# Varying a minibinder against RuvC

The target is RuvC from Actinomycetota, an endonuclease that cuts Holliday junctions in DNA. The binder is a 78-residue miniprotein.

Target sequence: MRVLGIDPGVAVMGYGVVERVDSKLRLVTFGVIRTPADETQARRLMILRASLAEVVRAHGADVVALERLFFTANVKTAMAVGQASGVALATAAEAGLEVTDYTPNEVKQSVVGYGGATKPQVQAMIAALLGLDEPPRPPDAADACALAVCHLNRSGLRAAIGRATG

Starting binder: MKEIKKLPEEAWKYIMQFVAPMKKAGFSPEFILKSAKPRIKNIVKQFPPITGGDPKEPLEDFMKNEGFKKLLEFIKKQ

Folding the sequences together gives this model.
Amino acid sequence: MRVLGIDPGVAVMGYGVVERVDSKLRLVTFGVIRTPADETQARRLMILRASLAEVVRAHGADVVALERLFFTANVKTAMAVGQASGVALATAAEAGLEVTDYTPNEVKQSVVGYGGATKPQVQAMIAALLGLDEPPRPPDAADACALAVCHLNRSGLRAAIGRATG
Amino acid sequence: MKEIKKLPEEAWKYIMQFVAPMKKAGFSPEFILKSAKPRIKNIVKQFPPITGGDPKEPLEDFMKNEGFKKLLEFIKKQ
């Protein structure tokens, strides 16, 4: 199973493609999509859509793992993230991909083992699970990889239980 | 006895997917254990009763497993 994780943002959108091979996680690709600050919001969203569609075309995926939007004190930031998330949803739908969203707490609990984990602990754990010397950079890419790993951990647990009971 | 043997093996495989990479990466035993304990509790909730133990306390039954005790020793060893 190959999962595309997306950390949504208009200025910077993180992505990471992770797959499970023989009970091990493998990093396929990761990066960020940056949009020019001097472009209109509509053009920035068009850039995100085109770039994300290219990531899907070039590397493939079976599922998209997306960060679930929570209300924040900053309404302008929440609206921008929501717009980027909408682009990610539309891109996934166009490619025929199912989307699962996760809260930050769910990602921390899945990746590290508990919801009180710090961002550096999540990043260190991602590096360890993917067999990397250092976490993916920038942090937006690491966060996107963590979403993909979160999904793979949950599906991996269901599969392990099925084998044990079968 | 086949079911008992099969269930512990799959539980070990799942736990080791997290413990082995952390150990290889040089994480402290304290951190590895803190990460592993909630995963172990989650496994015990979702696996069928391993033995004819108390279905109300499946975690206690699982923790008496000799292989599980050796896993804890492996985590604590540097």
């Amino acid at each position: 199973m190959r999962v595309l994780g997306i950390d949504p943002g208009v200025a910077v959108m993180g992505y990471g493609v992770v797959e499970r091979v023989d009970s091990k996680l493998r990093l396929v690709t990761f990066g960020v999509i940056r949009t020019p600050a001097d472009e209109t919001q509509a053009r920035r969203l068009m850039i995100l859509r085109a770039s994300l569609a290219e990531v899907v075309r070039a590397h493939g995926a079976d599922v998209v793992a997306l960060e679930r939007l929570f209300f924040t004190a900053n309404v302008k930031t929440a609206m921008a993230v929501g717009q980027a998330s909408g682009v990610a949803l539309a891109t996934a739908a166009e490619a025929g991909l199912e989307v699962t969203d996760y809260t930050p707490n769910e990602v921390k609990q899945s990746v590290v083992g508990y919801g009180g984990a710090t961002k550096p602990q999540v990043q260190a754990m991602i590096a360890a699970l993917l067999g990397l010397d250092e976490p993916p950079r920038p942090p937006d890419a690491a966060d996107a990889c963590a979403l993909a790993v979160c999904h793979l951990n949950r599906s991996g647990l269901r599969a392990a239980i099925g084998r044990a009971t079968g | 006895m086949k079911e008992i043997k099969k269930l512990p093996e799959e539980a070990w495989k799942y736990i080791m997917q997290f413990v082995a990479p952390m150990k290889k990466a040089g994480f402290s035993p304290e951190f590895i254990l803190k990460s592993a304990k909630p995963r172990i509790k989650n496994i015990v909730k979702q696996f069928p009763p391993i033995t004819g133990g108390d279905p109300k306390e499946p975690l206690e039954d699982f923790m008496k497993n000799e292989g599980f005790k050796k896993l804890l020793e492996f985590i604590k060893k540097q």

The site is mostly helical and takes in three stretches of the target: Gln109 to Tyr114, which ends in a loop, Gln121 to Leu129, and Asn153 to Thr165. All structures and binding effects here are predictions, not measurements, and may be mistaken. Each candidate changes binder residues in the current lead, initially the starting design, and is compared with that lead.

## Candidate 1: positions 18 and 34

Changing phenylalanine 18 to leucine and lysine 34 to phenylalanine is predicted to be very damaging. In the lead, Phe18 on helix 1 rests against the target's Met125 and Asn153, and Lys34 on helix 2 against its Tyr114. The candidate has no reliable bound arrangement. Leucine may fill too little of the ring's space, but the two effects cannot be separated.

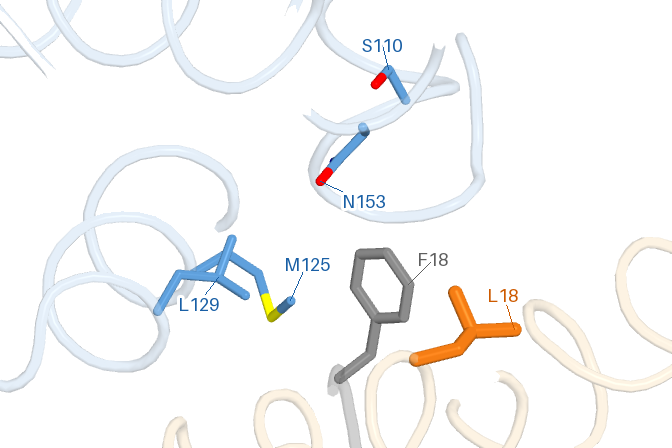
Phenylalanine 18 to leucine, with the old side chain gray, the new one orange, and target residues including Met125, Leu129 and Asn153 blue. Only one of the repeated predictions is pictured each time, with dashes for its possible hydrogen bonds; the text follows the consensus of the predictions, so the two can differ.

## Candidate 2: positions 22 and 35

With methionine 22 to arginine and serine 35 to alanine, predicted affinity decreases sharply. Met22 on helix 1 touches the target's Met125, while Ser35 on helix 2 hydrogen-bonds to the backbone of its Val112. The model cannot place this candidate with confidence. A charge pressed against greasy Met125 is a plausible cause.

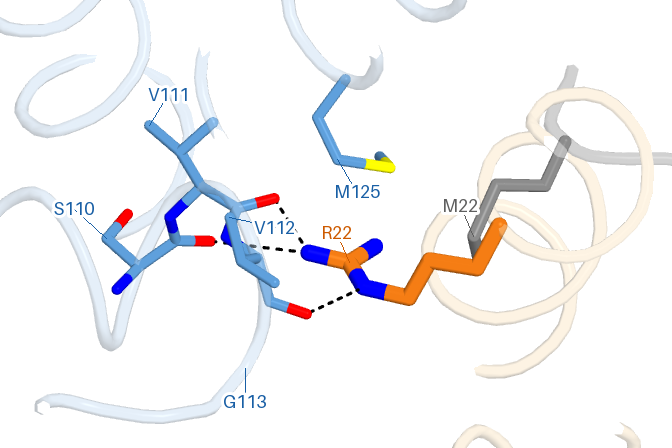
Methionine 22 to arginine, near target Val112 and Met125.

## Candidate 3: positions 14, 17 and 39

Tyrosine 14 to methionine, glutamine 17 to aspartate and arginine 39 to histidine together are far inferior by the score. On helix 1, Tyr14 covers target Gly156, Leu157 and Ala160, and Gln17 hydrogen-bonds to target Arg20. From helix 2, Arg39 bonds to the target backbone at Ser110, Val111 and Val112. No dependable complex emerges. Histidine probably lacks the reach and the hydrogen-bond donors to replace arginine, though all three changes may contribute.

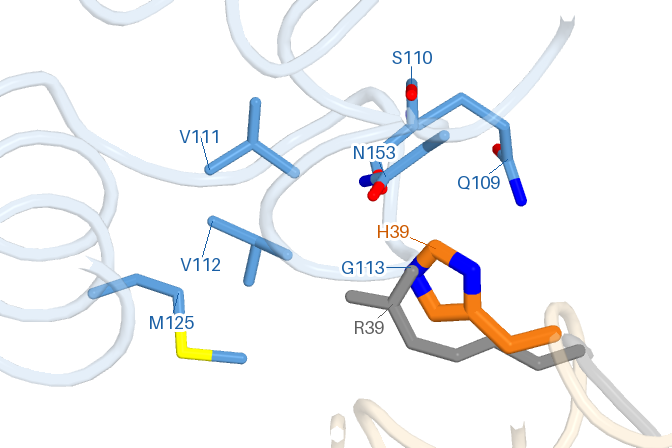
Arginine 39 to histidine, beside target Ser110, Val111 and Val112.

## Candidate 4: positions 10, 21 and 39

The combination of glutamate 10 to tryptophan, proline 21 to methionine and arginine 39 to serine is expected to hurt badly. On helix 1, Glu10 forms a salt bridge with target Arg163 and touches Ala164, and Pro21 meets target Leu129. The candidate's placement is uncertain. Tryptophan cannot keep the charge pair, and serine is presumably too short for Arg39's backbone bonds.

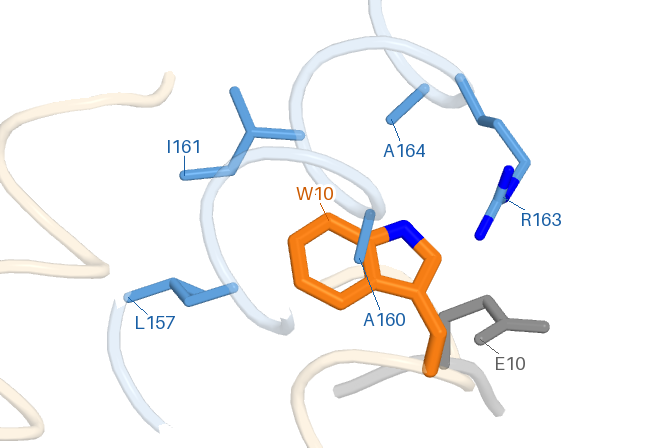
Glutamate 10 to tryptophan, near target Arg163 and Ala164.

## Candidate 5: positions 34, 39 and 47

Predicted affinity decreases steeply with lysine 34 to glycine, arginine 39 to tyrosine and phenylalanine 47 to tryptophan. Phe47, in the loop after helix 2, lies on target Ile161 and Ala164 in the lead. No convincing binding mode remains. Glycine leaves no side chain for target Tyr114 and may loosen the helix, while tyrosine's hydroxyl is unlikely to replace arginine's several bonds.

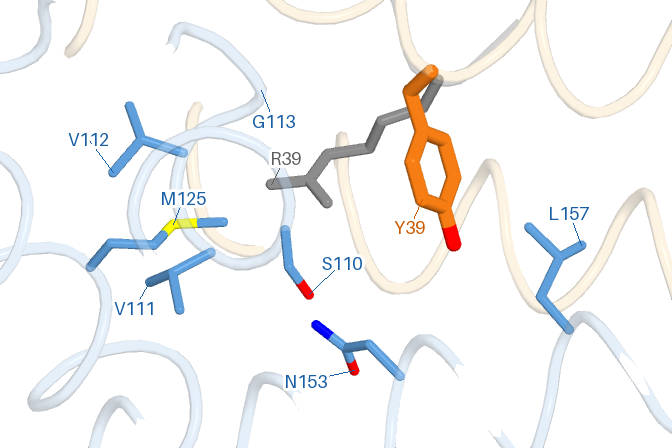
Arginine 39 to tyrosine, with target Ser110 through Gly113.

## Candidate 6: positions 18 and 46

Phenylalanine 18 to alanine, paired with glutamine 46 to asparagine, is far inferior by the score. Gln46, on helix 2, leans on target Ile161 in the lead. Both side chains shrink, and the model finds no settled fit. Removing the Phe18 ring could leave a gap by target Met125 and Asn153.

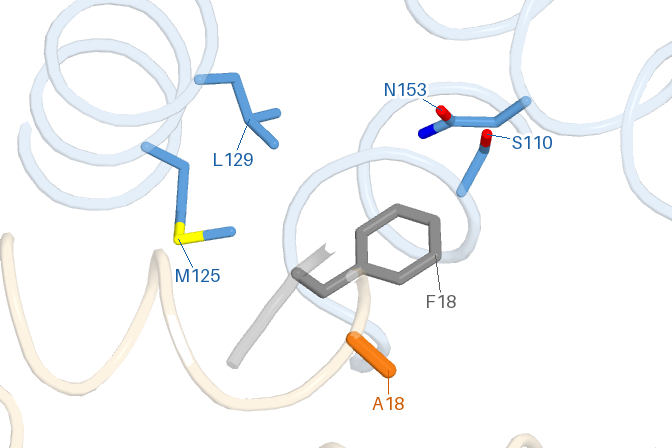
Phenylalanine 18 to alanine, facing target Met125, Leu129 and Asn153.

## Candidate 7: positions 6 and 39

Changing lysine 6 to phenylalanine and arginine 39 to lysine is predicted to be highly damaging. Lys6, in the loop before helix 1, touches target Ala164, whereas Phe6 finds no lasting partner. Lys39 keeps the backbone bond to target Ser110 but loses those to Val111 and Val112. This suggests that positive charge is not enough: arginine's broad guanidinium group can engage several backbone oxygens at once.

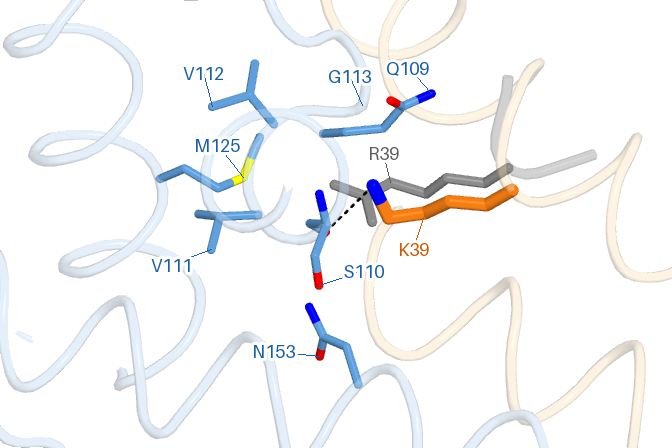
Arginine 39 to lysine, by target Ser110, Val111 and Val112.

## Candidate 8: positions 7 and 14

Leucine 7 to phenylalanine with tyrosine 14 to methionine is expected to hurt considerably. Leu7, in the loop before helix 1, only grazes target Ala164 in the lead. The candidate yields no trustworthy complex. Flexible methionine may be a poor substitute for the flat Tyr14 ring on target Leu157.

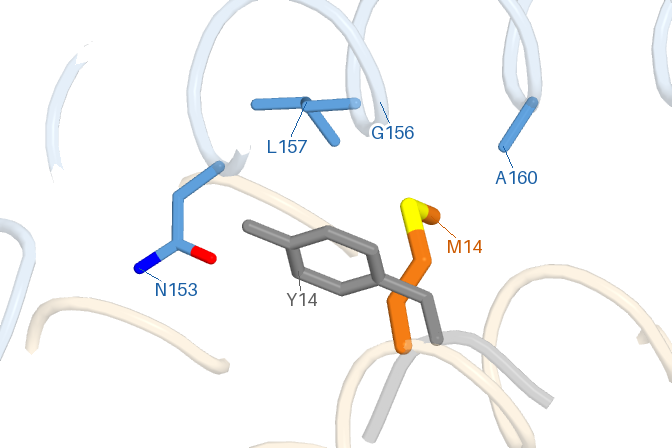
Tyrosine 14 to methionine, over target Gly156, Leu157 and Ala160.

## Candidate 9: positions 7 and 38

Leucine 7 to phenylalanine with proline 38 to asparagine is predicted to be advantageous. The larger Phe7 reaches target Ile161 as well as Ala164. On helix 2, Pro38 simply rests on target Gly113, but Asn38 hydrogen-bonds to that residue's backbone. A polar amide suits exposed backbone, and removing proline may also ease the helix.

Binder Pro21, Lys24 and Ala25 gain contacts with target Met125, Ala128 and Ala124, respectively. Three contacts go: binder Glu10 with Arg163, Gln17 with Arg20, and Phe27 with Ala124. Both changes carry forward in the new lead, and the gain implicates Met14 in candidate 8, which also had Phe7.

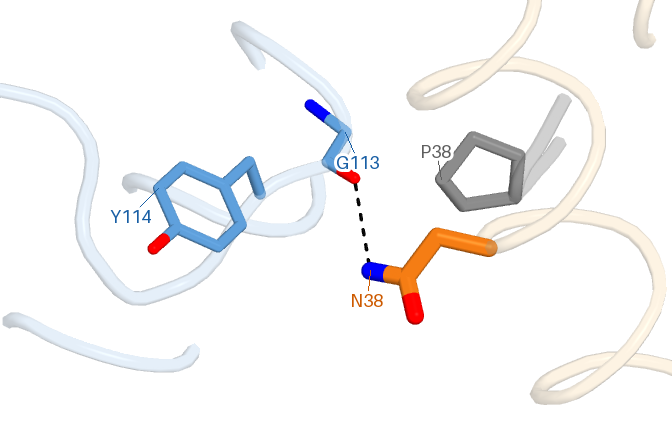
Proline 38 to asparagine, next to target Gly113 and Tyr114.

## Candidate 10: positions 21 and 43

After proline 21 to glutamine and isoleucine 43 to asparagine, predicted affinity decreases greatly. In the current lead, Pro21 nestles against target Met125, Ala128 and Leu129, and Ile43 on helix 2 meets target Leu157. The candidate has no credible bound position, perhaps because both changes put polar amides against hydrophobic surfaces.

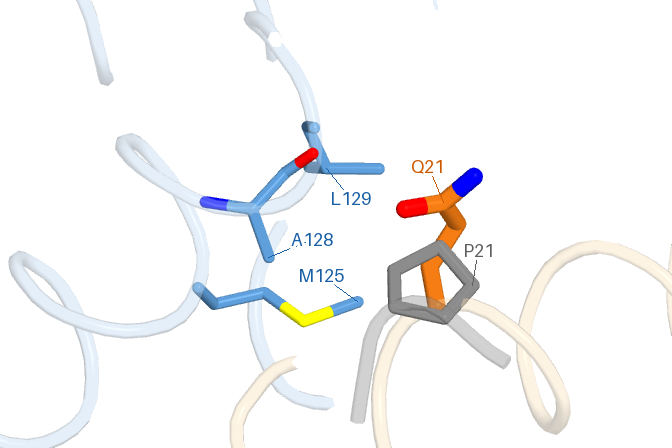
Proline 21 to glutamine, against target Met125, Ala128 and Leu129.

## Candidate 11: positions 34, 35 and 70

Lysine 34 to tyrosine, serine 35 to alanine and lysine 70 to glutamate together are superior by the score. Tyr34 keeps the contact with target Tyr114, now ring against ring. Ala35 trades serine's bond to target Val112 for a contact with Gly113, so that bond appears dispensable and Arg22 becomes the likelier problem in candidate 2. Position 70, on helix 4, has no persistent target contact before or after.

Binder Asn42 gains a hydrogen bond to target Gln109, while Pro21 loses touch with Met125 and Ala128. No single change can take the credit, and all three enter the lead.

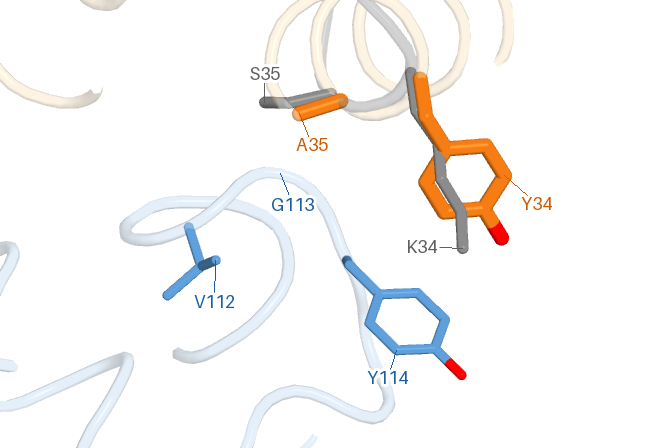
Serine 35 to alanine and lysine 34 to tyrosine, along target Val112, Gly113 and Tyr114.

## Candidate 12: positions 39 and 46

Arginine 39 to tryptophan plus glutamine 46 to asparagine is predicted to be severely damaging. Trp39 touches target Val112 and Gly113 and bonds to the Gln109 backbone, but arginine's bonds to Ser110, Val111 and Val112 are gone. Asn46 loses glutamine's faint contact with target Arg154. The lost backbone network seems the larger cost.

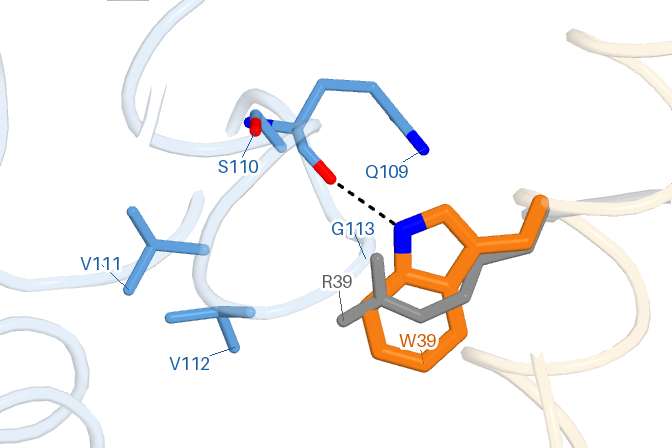
Arginine 39 to tryptophan, with target Gln109 through Gly113.

## Candidate 13: positions 24 and 47

Lysine 24 to serine and phenylalanine 47 to tryptophan are jointly expected to hurt. On helix 1, the short Ser24 gives up lysine's contact with target Ala128. Trp47 meets the same target residues as Phe47 now does, namely Leu157, Arg158 and Ile161, so its bulk adds no partner. Binder Ile4 also leaves target Thr165. The two lost contacts may explain the decline.

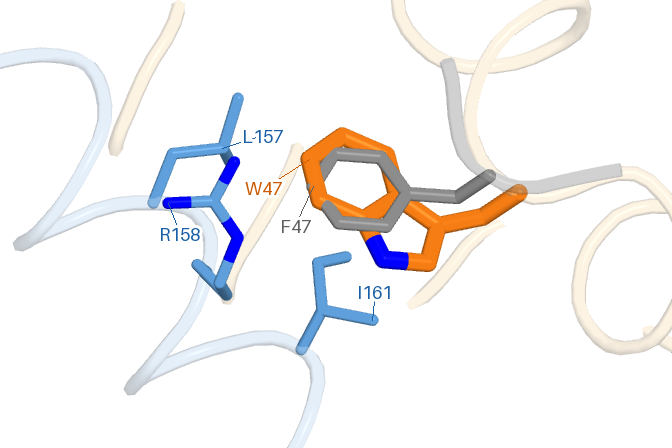
Phenylalanine 47 to tryptophan, on target Leu157, Arg158 and Ile161.

## Candidate 14: positions 34 and 47

With tyrosine 34 to glutamate and phenylalanine 47 to methionine, the design is inferior by the score. Glu34 no longer holds target Tyr114, and Met47 only brushes target Ala160 and Ile161. Binder Tyr14 and Ile43 pick up contacts around target Ala160, while Ile4, Glu10 and Phe18 each lose one. The shifts apparently fail to make up for two missing rings.

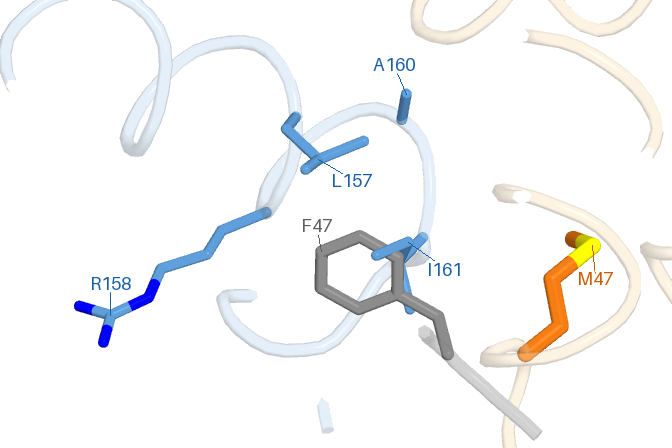
Phenylalanine 47 to methionine, near target Leu157, Ala160 and Ile161.

## Candidate 15: positions 14 and 18

Predicted affinity decreases markedly with tyrosine 14 to methionine and phenylalanine 18 to leucine. In the current lead, these rings sit one helical turn apart and share target Asn153, with Tyr14 also on Leu157 and Phe18 on Leu129. Without them the model gives no reliable complex, suggesting that hydrophobicity alone cannot replace their size and shape.

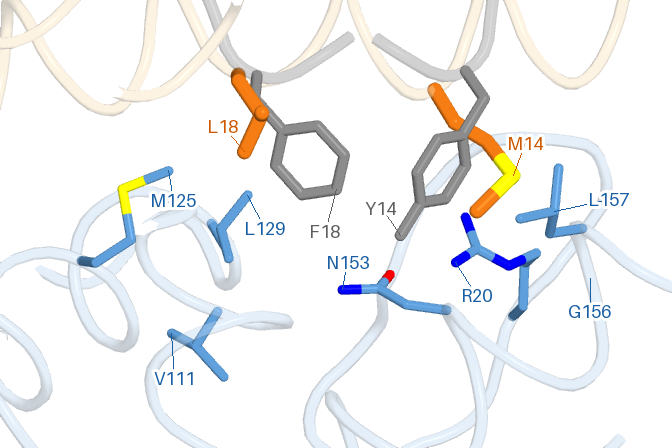
Tyrosine 14 to methionine and phenylalanine 18 to leucine, around target Leu129, Asn153 and Leu157.

## Candidate 16: positions 21 and 31

Proline 21 to alanine combined with phenylalanine 31 to glutamate is predicted to be damaging. Ala21 keeps target Leu129 and adds Met125. On helix 2, Glu31 exchanges the ring's contacts with target Val112 and Tyr114 for a hydrogen bond to Gln121. Binder Ala35 gains a contact with Tyr114, but Ile4, Tyr14 and Asn42 lose theirs with Thr165, Asn153 and Gln109, respectively. The new polar bond probably does not repay the lost hydrophobic cover.

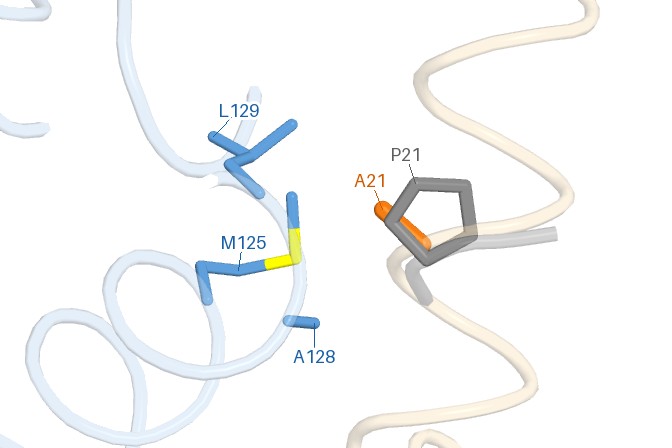
Proline 21 to alanine, beside target Met125, Ala128 and Leu129.

## The best design

Candidate 11 is the best overall, with a confidently modelled interface, and is far superior to the start by the score. It carries Phe7, Tyr34, Ala35, Asn38 and Glu70, although Phe7's target contacts do not persist in its model.

Final binder: MKEIKKFPEEAWKYIMQFVAPMKKAGFSPEFILYAAKNRIKNIVKQFPPITGGDPKEPLEDFMKNEGFKELLEFIKKQ

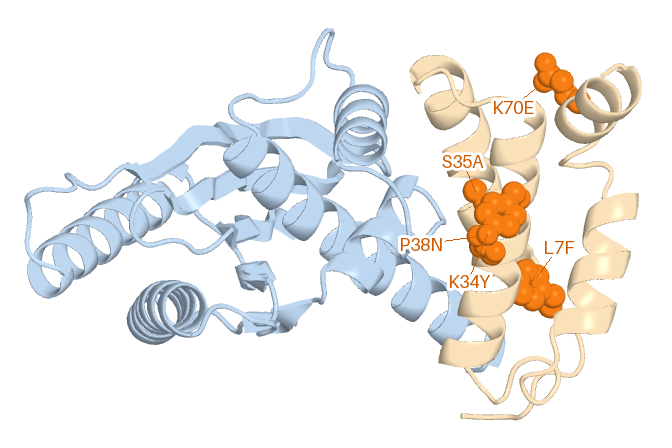
The final complex, with the target pale blue, the binder pale orange, and side chains that differ from the start as orange spheres.

## What this target wants

Every candidate combines changes, so preferences at single positions are inferences. Along the target's Ser110 to Tyr114, the predictions favor arginine at binder position 39 for its backbone bonds; histidine, serine, tyrosine, lysine and tryptophan there all accompany large predicted losses. Nearby, they favor a hydrogen-bonding Asn38, a small Ala35, and the rings of Phe31 and Tyr34 against target Tyr114.

Over the target's helices, the predictions favor aromatic binder residues at 14 and 18, by Leu129, Asn153 and Leu157, and phenylalanine at 47, by Leu157 and Ile161. Binder Pro21, Met22 and Ile43 supply further nonpolar contact. The predictions argue against removing these rings, placing polar or charged groups at 21, 22, 31 or 43, and putting glutamate or glycine at 34.